Editing an antibody Fv against a DUF2226 domain-containing protein

An arginine projects from a β-strand of the target, a DUF2226 domain-containing protein from Candidatus Micrarchaeota, into a site where charged and aromatic side chains mingle. The binder was the paired heavy and light variable domains of an antibody. All structures and all statements about binding here come from computation, and none from experiment.

The target, possibly a single domain of the full protein: MPLSVIHSFIHQTEEKTTSLTISLGDCRSGDCALFMTLSDKVNKNRVKLDADEVAGLADALEKNKSWSAFHTFTTLENVEKKNRISYNEGFFSVEGNTKIAMKLGDSERAAFKRVLEFAFNKMIEGKLEQGKKFEK

The starting design: VH: EVQLVESGGGLVQPGGSLRLSCAASGFTVSNYAMHWVRQAPGKGLEWVARIDTQLGTTRYADSVKGRFTISADTSKNTAYLQMNSLRAEDTAVYYCAKVKKPGVPDVFDVWGQGTLVTVSS VL: DIQMTQSPSSLSASVGDRVTITCRASQDLDDLLGGAVAWYQQKPGKAPKLLIYWISNLQSGVPSRFSGSGSGTDFTLTISSLQPEDFATYYCQQSYDYPLTFGQGTKVEIK

A model of the two together, with the target as the first chain:
């Protein structure tokens, strides 16, 4: 299913660029998910959040509380890998074999929360639409 | 009270092996990345190795890669450093250290007292 | 590898003096991790003790006479009024990239 980018945060210096890209799957097909990609031109860490995780992270951003989630996935080579997704004291990070992190300023934190709330609403709308189809 | 206690240091000949232990109390080792940092007599600090038991990842300084192995036993709340093929330049006090928080740059808020490893003669 | 170069290597100071120690990174640390620099104090025969994390944050239990600042390649630890217990060696540390590296140390001695 195609992903639509809904927001990005870009931090850039002469030596390095780090971006956090937030994408939403096609929620008209039901159980859509939010994807986040942290990249630094060399490495990318991409994670998929469900609605409960989206809501939890939004709450953590609002209250400036620590939050984390652990994801396990299997690569195309059938290797199990883990990612830790974390928010702590303005740092948003995804760590697997490499750690990519971004220090969010206050405005960026506020925007991230709002983007997550938008995504959550779209994900819930998708679930509602699926429920209507089965009631037919 | 949060504490780290290293043990297992001693005198060893070149080419020998030692296993260092880092017993933790007051926190759960699996919740934090754990590091080993060493200090040669009269010298500065040198990072050696990192373990993150939640992710199952390890990292090593180039000077010890292939010779040293960091591990942890969560049931004993203890981290370890297995040191093989020891060389004179590995002579140092070895500290274990706890990362302050996950998801932020690694800084070491708790250190053990250190254990001396001497590689000579 | 990122080298951290401290200046001075040693200094002599009296109780009550303002002391400034600098640390220069071999590349710009300003951008991505927003403060991947820490400062440690070490007394002879003892383990290092965290003073300052993420450039300027004071670790719990550390006296307010200690402060950190800096950006880019240049970072500073300041002791506003040196006390007898502050005679020690100080290290900066970067966590921007592996391997994690420390400055060579700055010894602060009694004048």
């Amino acid at each position: 299913m195609p992903l639509s980018v809904i927001h990005s945060f870009i931090h850039q210096t002469e030596e390095k660029t780090t971006s956090l890209t937030i994408s939403l799957g096609d929620c008209r097909s039901g159980d859509c998910a939010l994807f986040m990609t942290l990249s630094d031109k060399v490495n990318k860490n991409r994670v998929k959040l469900d609605a409960d995780e989206v809501a939890g992270l939004a709450d953590a951003l609002e209250k400036n509380k620590s939050w984390s989630a652990f994801h396990t996935f299997t690569t195309l080579e059938n290797v199990e890998k883990k990612n830790r997704i974390s928010y702590n004291e303005g740092f948003f990070s995804v760590e697997g074999n490499t750690k990519i992190a971004m220090k969010l300023g206050d405005s960026e934190r506020a925007a991230f929360k709002r983007v997550l709330e938008f995504a959550f609403n779209k994900m819930i709308e998708g679930k509602l639409e699926q429920g209507k189809k089965f009631e037919k | 009270e949060v504490q780290l206690v290293e043990s297992g240091g001693g005198l060893v000949q070149p080419g020998g092996s030692l296993r260092l232990s880092c017993a933790a109390s007051g926190f759960t080792v699996s919740n934090y990345a754990m590091h080993w940092v060493r200090q040669a007599p009269g010298k500065g600090l040198e990072w050696v190795a990192r373990i993150d038991t939640q992710l199952g990842t390890t990292r090593y300084a180039d000077s010890v890669k292939g010779r040293f192995t960091i591990s942890a036993d969560t049931s004993k709340n203890t981290a370890y450093l297995q040191m093989n093929s020891l060389r004179a330049e590995d002579t140092a006090v070895y500290y274990c250290a706890k990362v302050k928080k996950p998801g932020v740059p690694d800084v070491f808020d708790v250190w053990g007292q250190g254990t001396l490893v001497t590689v000579s003669s | 590898d990122i080298q951290m170069t401290q200046s001075p290597s040693s200094l002599s100071a009296s109780v009550g003096d303002r002391v400034t120690i600098t640390c220069r990174a071999s590349q710009d640390l300003d951008d991505l991790l927003g403060g991947a620099v820490a400062w440690y104090q070490q007394k002879p025969g003892k383990a290092p003790k965290l003073l300052i994390y993420w450039i300027s944050n004071l670790q719990s239990g550390v006296p307010s006479r200690f402060s950190g600042s800096g950006s880019g390649t240049d970072f500073t630890l300041t002791i506003s009024s040196l006390q007898p217990e502050d005679f020690a060696t100080y290290y900066c540390q970067q966590s921007y990239d592996y391997p994690l590296t420390f400055g060579q140390g700055t010894k602060v001695e009694i004048k």

Heavy-chain residues carry the prefix H:, light-chain residues carry L:, and target residues have no prefix. Numbering is sequential along each chain and follows no antibody scheme.

In the starting model, the target's arginine, R84, formed a salt bridge with H:D52 and a hydrogen bond with H:Q54, both in CDR-H2, while H:R50 paired with E95. CDR-H3 ran past N88, E89, F91, S93 and K99. The light chain met E89 and F91 through L:W54, and also reached K16 and A101. Each step made one edit to the baseline, the best design up to that point.

1. The edit H:K101Q, in CDR-H3, left predicted binding about the same. The lysine had rested against E89, in a target loop, and formed a salt bridge with it, whereas the neutral glutamine only grazed N88. This suggests that the ion pair brought little net benefit, as often happens when charges must give up water to meet. The baseline kept the lysine.

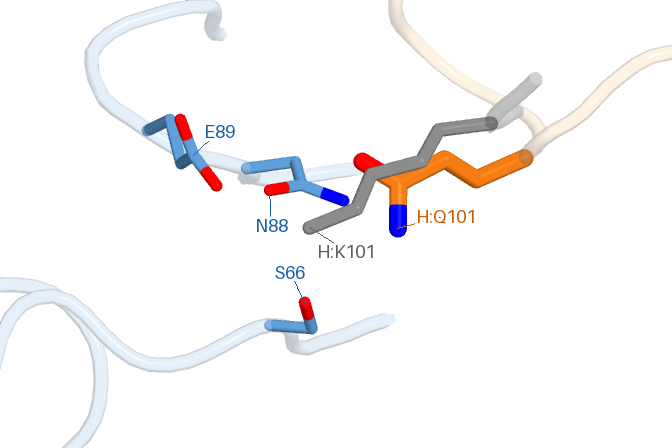
H:K101Q beside target S66, N88 and E89, with the old side chain in gray, the new one in orange and the target's residues in blue. Each close-up shows one of several predicted models, with close polar atoms joined by dashes; a bond that most other predictions lack is treated as absent in the text.

2. With L:D28N, in CDR-L1, the design was predicted to bind about as tightly as before. Aspartate and asparagine each made only glancing contact with E15. Removing a negative charge near a glutamate can relieve repulsion, but these residues probably met too loosely for it to matter. The edit was not retained.

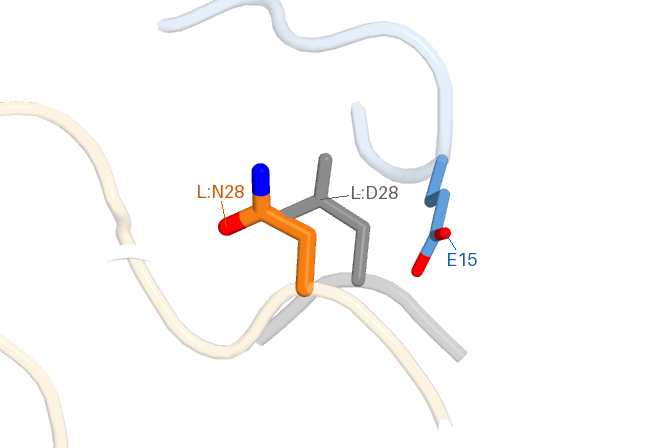
L:D28N near target E15.

3. The H:L55K variant, edited in CDR-H2, was predicted to bind far more weakly. The leucine had nestled against K82, N83, R84 and E95, and with lysine the complex could not be modelled reliably. Long charged residues have hydrocarbon stems that can cradle a nonpolar side chain. Lysine probably fitted that surface poorly, and would also have brought a positive charge toward K82 and R84. The leucine stayed.

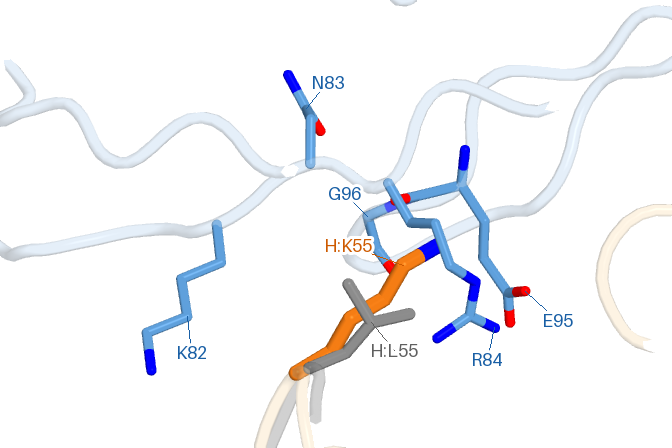
H:L55K laid onto the earlier design's pose, with target K82, N83, R84, E95 and G96.

4. H:G103E, in CDR-H3, gave a design predicted to bind more weakly. The glycine backbone had made a hydrogen bond to S93. The glutamate instead hydrogen-bonded to S66 and lay against S86, while neighbouring H:P102 lost its contact with R84 and its backbone hydrogen bond to N88. Making room for a side chain seems to have displaced the loop, at a cost the new contacts did not repay. The edit was discarded.

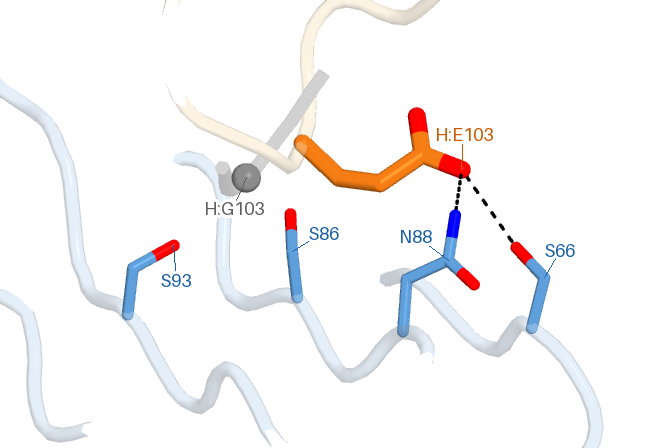
H:G103E with target S66, S86, N88 and S93.

5. Shortening a CDR-L1 side chain with L:L32A made no appreciable difference to predicted binding. The leucine had leaned on K16, whereas the alanine had no consistent partner, and L:Q27 now settled against E15. Either the leucine contributed little or the new contact made up for it. The baseline was unchanged.

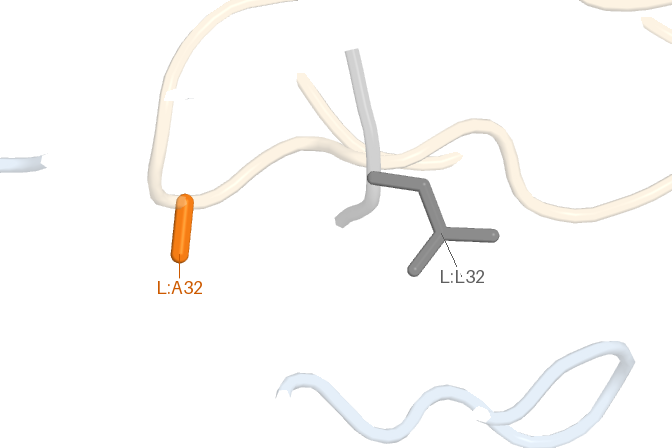
L:L32A, with the old binder laid onto the new pose and no target residue close enough to be drawn.

6. After L:Q27E, also in CDR-L1, predicted binding stayed level with the baseline. The glutamine had only brushed E15, and the glutamate put a negative charge near that acidic residue. Water may have screened the repulsion at this edge of the interface. The glutamine was kept.

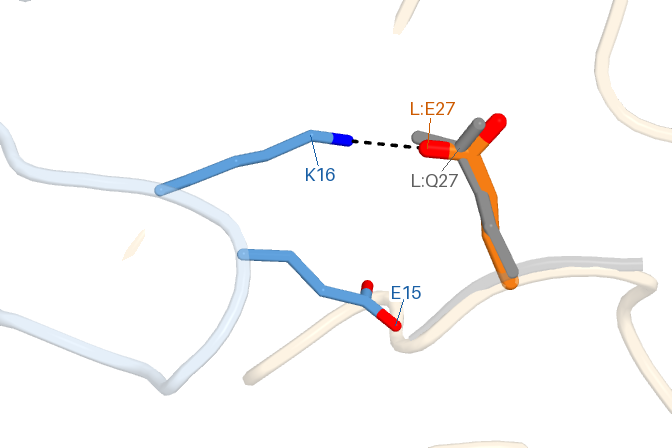
L:Q27E near target E15 and K16.

7. The design carrying H:K100R, in CDR-H3, was predicted to bind more tightly. The lysine had made no lasting contact with the target, but the arginine formed a salt bridge with E89. Since both residues are positive, the gain probably came from geometry: arginine reaches slightly farther, and its flat guanidinium group is well shaped to hydrogen-bond with a carboxylate. This variant became the baseline.

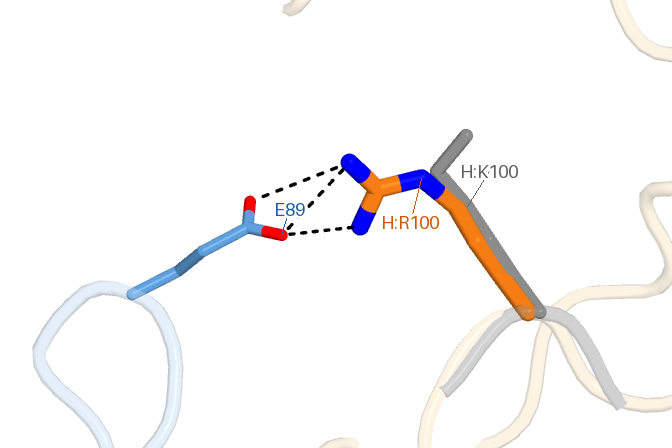
H:K100R and target E89.

8. Predicted binding was essentially unchanged by L:L33I, in CDR-L1. The leucine had sat against F91 and A101, while the isoleucine, which branches closer to the backbone, only skimmed F91 and K103. Close packing at this position therefore appeared to be dispensable, at least with another nonpolar residue in place. The baseline retained the leucine.

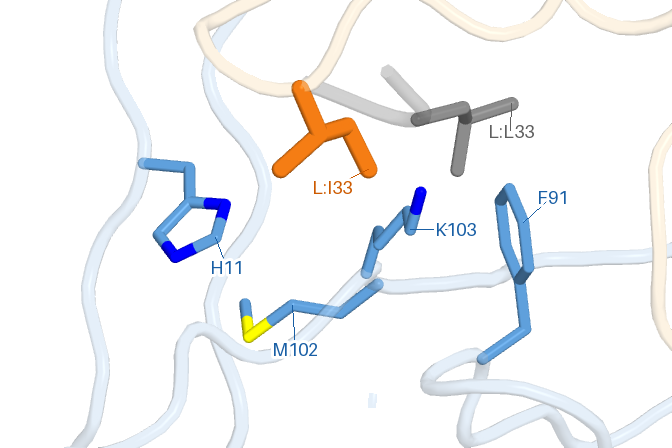
L:L33I, with the old binder laid onto the new pose and target H11, F91, M102 and K103 drawn.

9. H:L55Y, in CDR-H2, produced a variant predicted to bind far more weakly. The leucine's fit against K82, N83, R84 and E95 gave way to a complex with no dependable binding geometry. Tyrosine is uncharged, so repulsion alone could not explain both this result and that of step 3. A likelier common cause was that the spot suited a compact nonpolar group, and accommodated neither a long charged chain nor a broad ring. The edit was dropped.

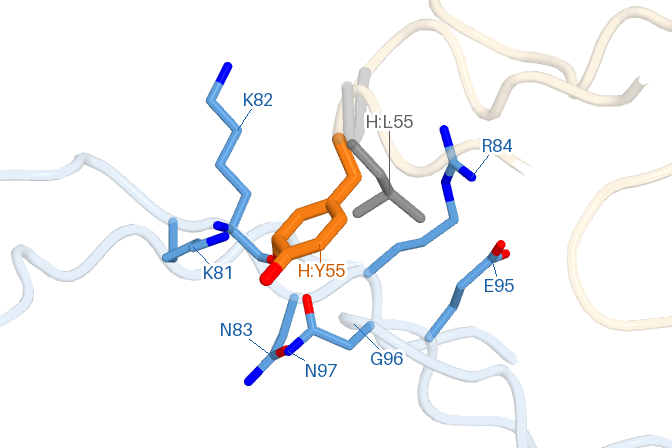
H:L55Y with target K81, K82, N83, R84, E95, G96 and N97.

10. The CDR-L1 variant L:L32N was predicted to bind about as well as the baseline. In that baseline, the leucine lay against H11 and shared a backbone-to-backbone hydrogen bond with K103. The asparagine kept the H11 contact but hydrogen-bonded to T18 instead. Together with step 5, this suggested an adaptable stretch of loop that could accept small, polar or nonpolar residues here. The edit was not carried forward.

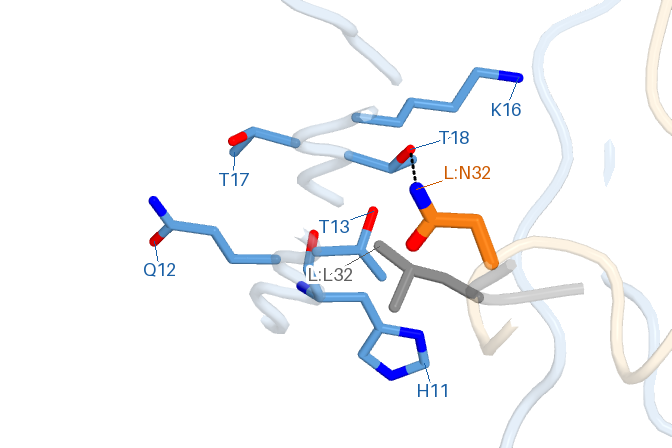
L:L32N among target H11, Q12, T13, K16, T17 and T18.

11. Reversing a CDR-H2 charge with H:D52K led to far weaker predicted binding. The aspartate had formed a salt bridge with R84, although it also lay near the negative E95. No trustworthy model of the lysine complex emerged, so the cause can only be inferred. The edit removed the arginine's counter-charge and put a longer, positive side chain in its place, which any attraction to E95 apparently could not offset. The aspartate remained.

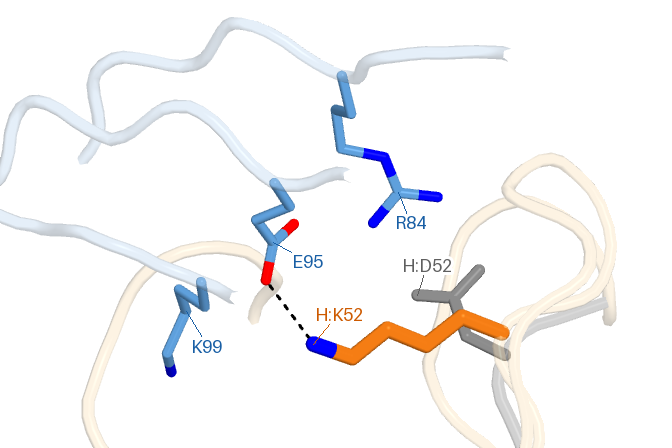
H:D52K with target R84, E95 and K99.

12. With H:K101G, in CDR-H3, the design was predicted to bind far more tightly. The lysine had lain against N88 and E89 and formed a salt bridge with the latter, whereas the glycine hardly met N88. Elsewhere, L:L32 gained contact with K16 and T17, and H:R50 was no longer near the positive K99. On the other hand, L:D28 came near the negative E15, the H:G103 backbone lost its hydrogen bond to S93, and H:D106 lost its salt bridge to K99. These mixed changes do not readily explain so large a gain. With H:R100 already paired to E89, the lysine may have been redundant, and glycine may have freed the loop to seat itself better. Glutamine had brought no gain in step 1, but it retained a sizeable side chain and was tried before H:R100 was present. The glycine variant became the baseline.

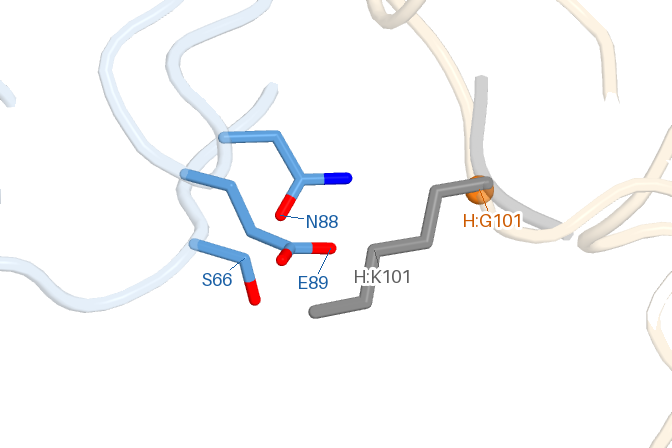
H:K101G beside target S66, N88 and E89.

13. L:Y96Q, in CDR-L3, was predicted to weaken binding. The tyrosine had hydrogen-bonded to K16, which the shorter glutamine scarcely reached. L:L32 also lost contact with K16 and T17, and L:L33 with F91. The H:D106 salt bridge to K99 returned, but H:R50 again approached K99, and L:D28 came near the negative E14. The rigid ring may thus have helped to position the light chain as well as supplying a hydrogen bond. The baseline kept the tyrosine.

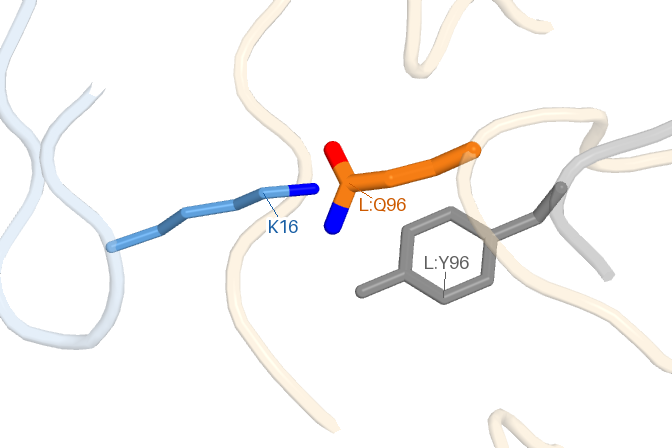
L:Y96Q and target K16.

14. The CDR-H3 edit H:P102T yielded a design predicted to bind more weakly. Like the proline, the threonine lay against R84 and made a backbone hydrogen bond to N88, so its own contacts did not account for the decline. Farther away, L:L32 lost Q12 and T17, and H:R50 drew near K99, although H:G103 regained its hydrogen bond to S93 and L:D28 was no longer close to E15. Proline restricts the backbone, and may have held the loop in a shape that suited the wider interface. The edit was set aside.

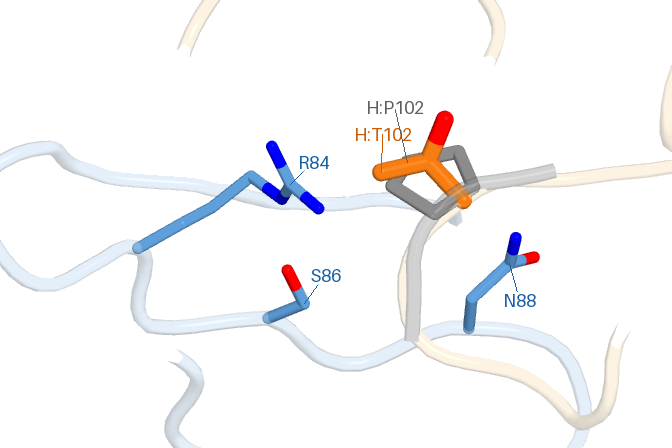
H:P102T with target R84, S86 and N88.

The best design overall was that of step 12, which combined H:K100R with H:K101G. Its complex was modelled with confidence, and it was predicted to bind far more tightly than the starting design.

Its sequence: VH: EVQLVESGGGLVQPGGSLRLSCAASGFTVSNYAMHWVRQAPGKGLEWVARIDTQLGTTRYADSVKGRFTISADTSKNTAYLQMNSLRAEDTAVYYCAKVRGPGVPDVFDVWGQGTLVTVSS VL: DIQMTQSPSSLSASVGDRVTITCRASQDLDDLLGGAVAWYQQKPGKAPKLLIYWISNLQSGVPSRFSGSGSGTDFTLTISSLQPEDFATYYCQQSYDYPLTFGQGTKVEIK

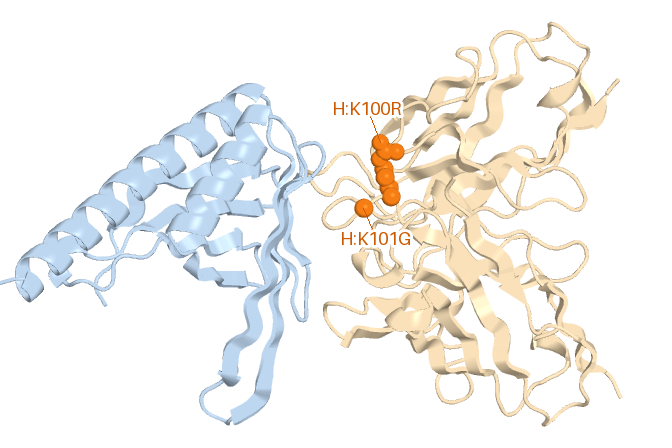
The whole final complex, with the target in pale blue, the binder in pale orange and the positions that differ from the start, H:R100 and H:G101, marked by orange spheres.

For this target, the predictions favored a binder that closely complemented R84 and its neighbours, with an acidic residue at H:52 to pair with the arginine and a compact nonpolar leucine at H:55. In CDR-H3 they favored arginine at H:100 to reach E89, followed by glycine, proline and glycine at H:101 to H:103, apparently for the loop shape these allowed. On the light chain, they favored tyrosine at L:96 to engage K16. The final model also paired H:R50 with E95, hydrogen-bonded H:Q54 to R84, and surrounded F91 with the nonpolar H:V104, H:P105 and L:W54, although none of these positions was tested.

The choices that weakened predicted binding, and so are best avoided, were lysine at H:52, lysine or tyrosine at H:55, threonine at H:102, glutamate at H:103 and glutamine at L:96. The CDR-L1 positions L:27, L:28, L:32 and L:33 tolerated the edits tried but gained nothing from them. Salt bridges were not equally valuable: the predictions favored those made by H:D52 and H:R100, while the best design did without those of H:K101 and H:D106.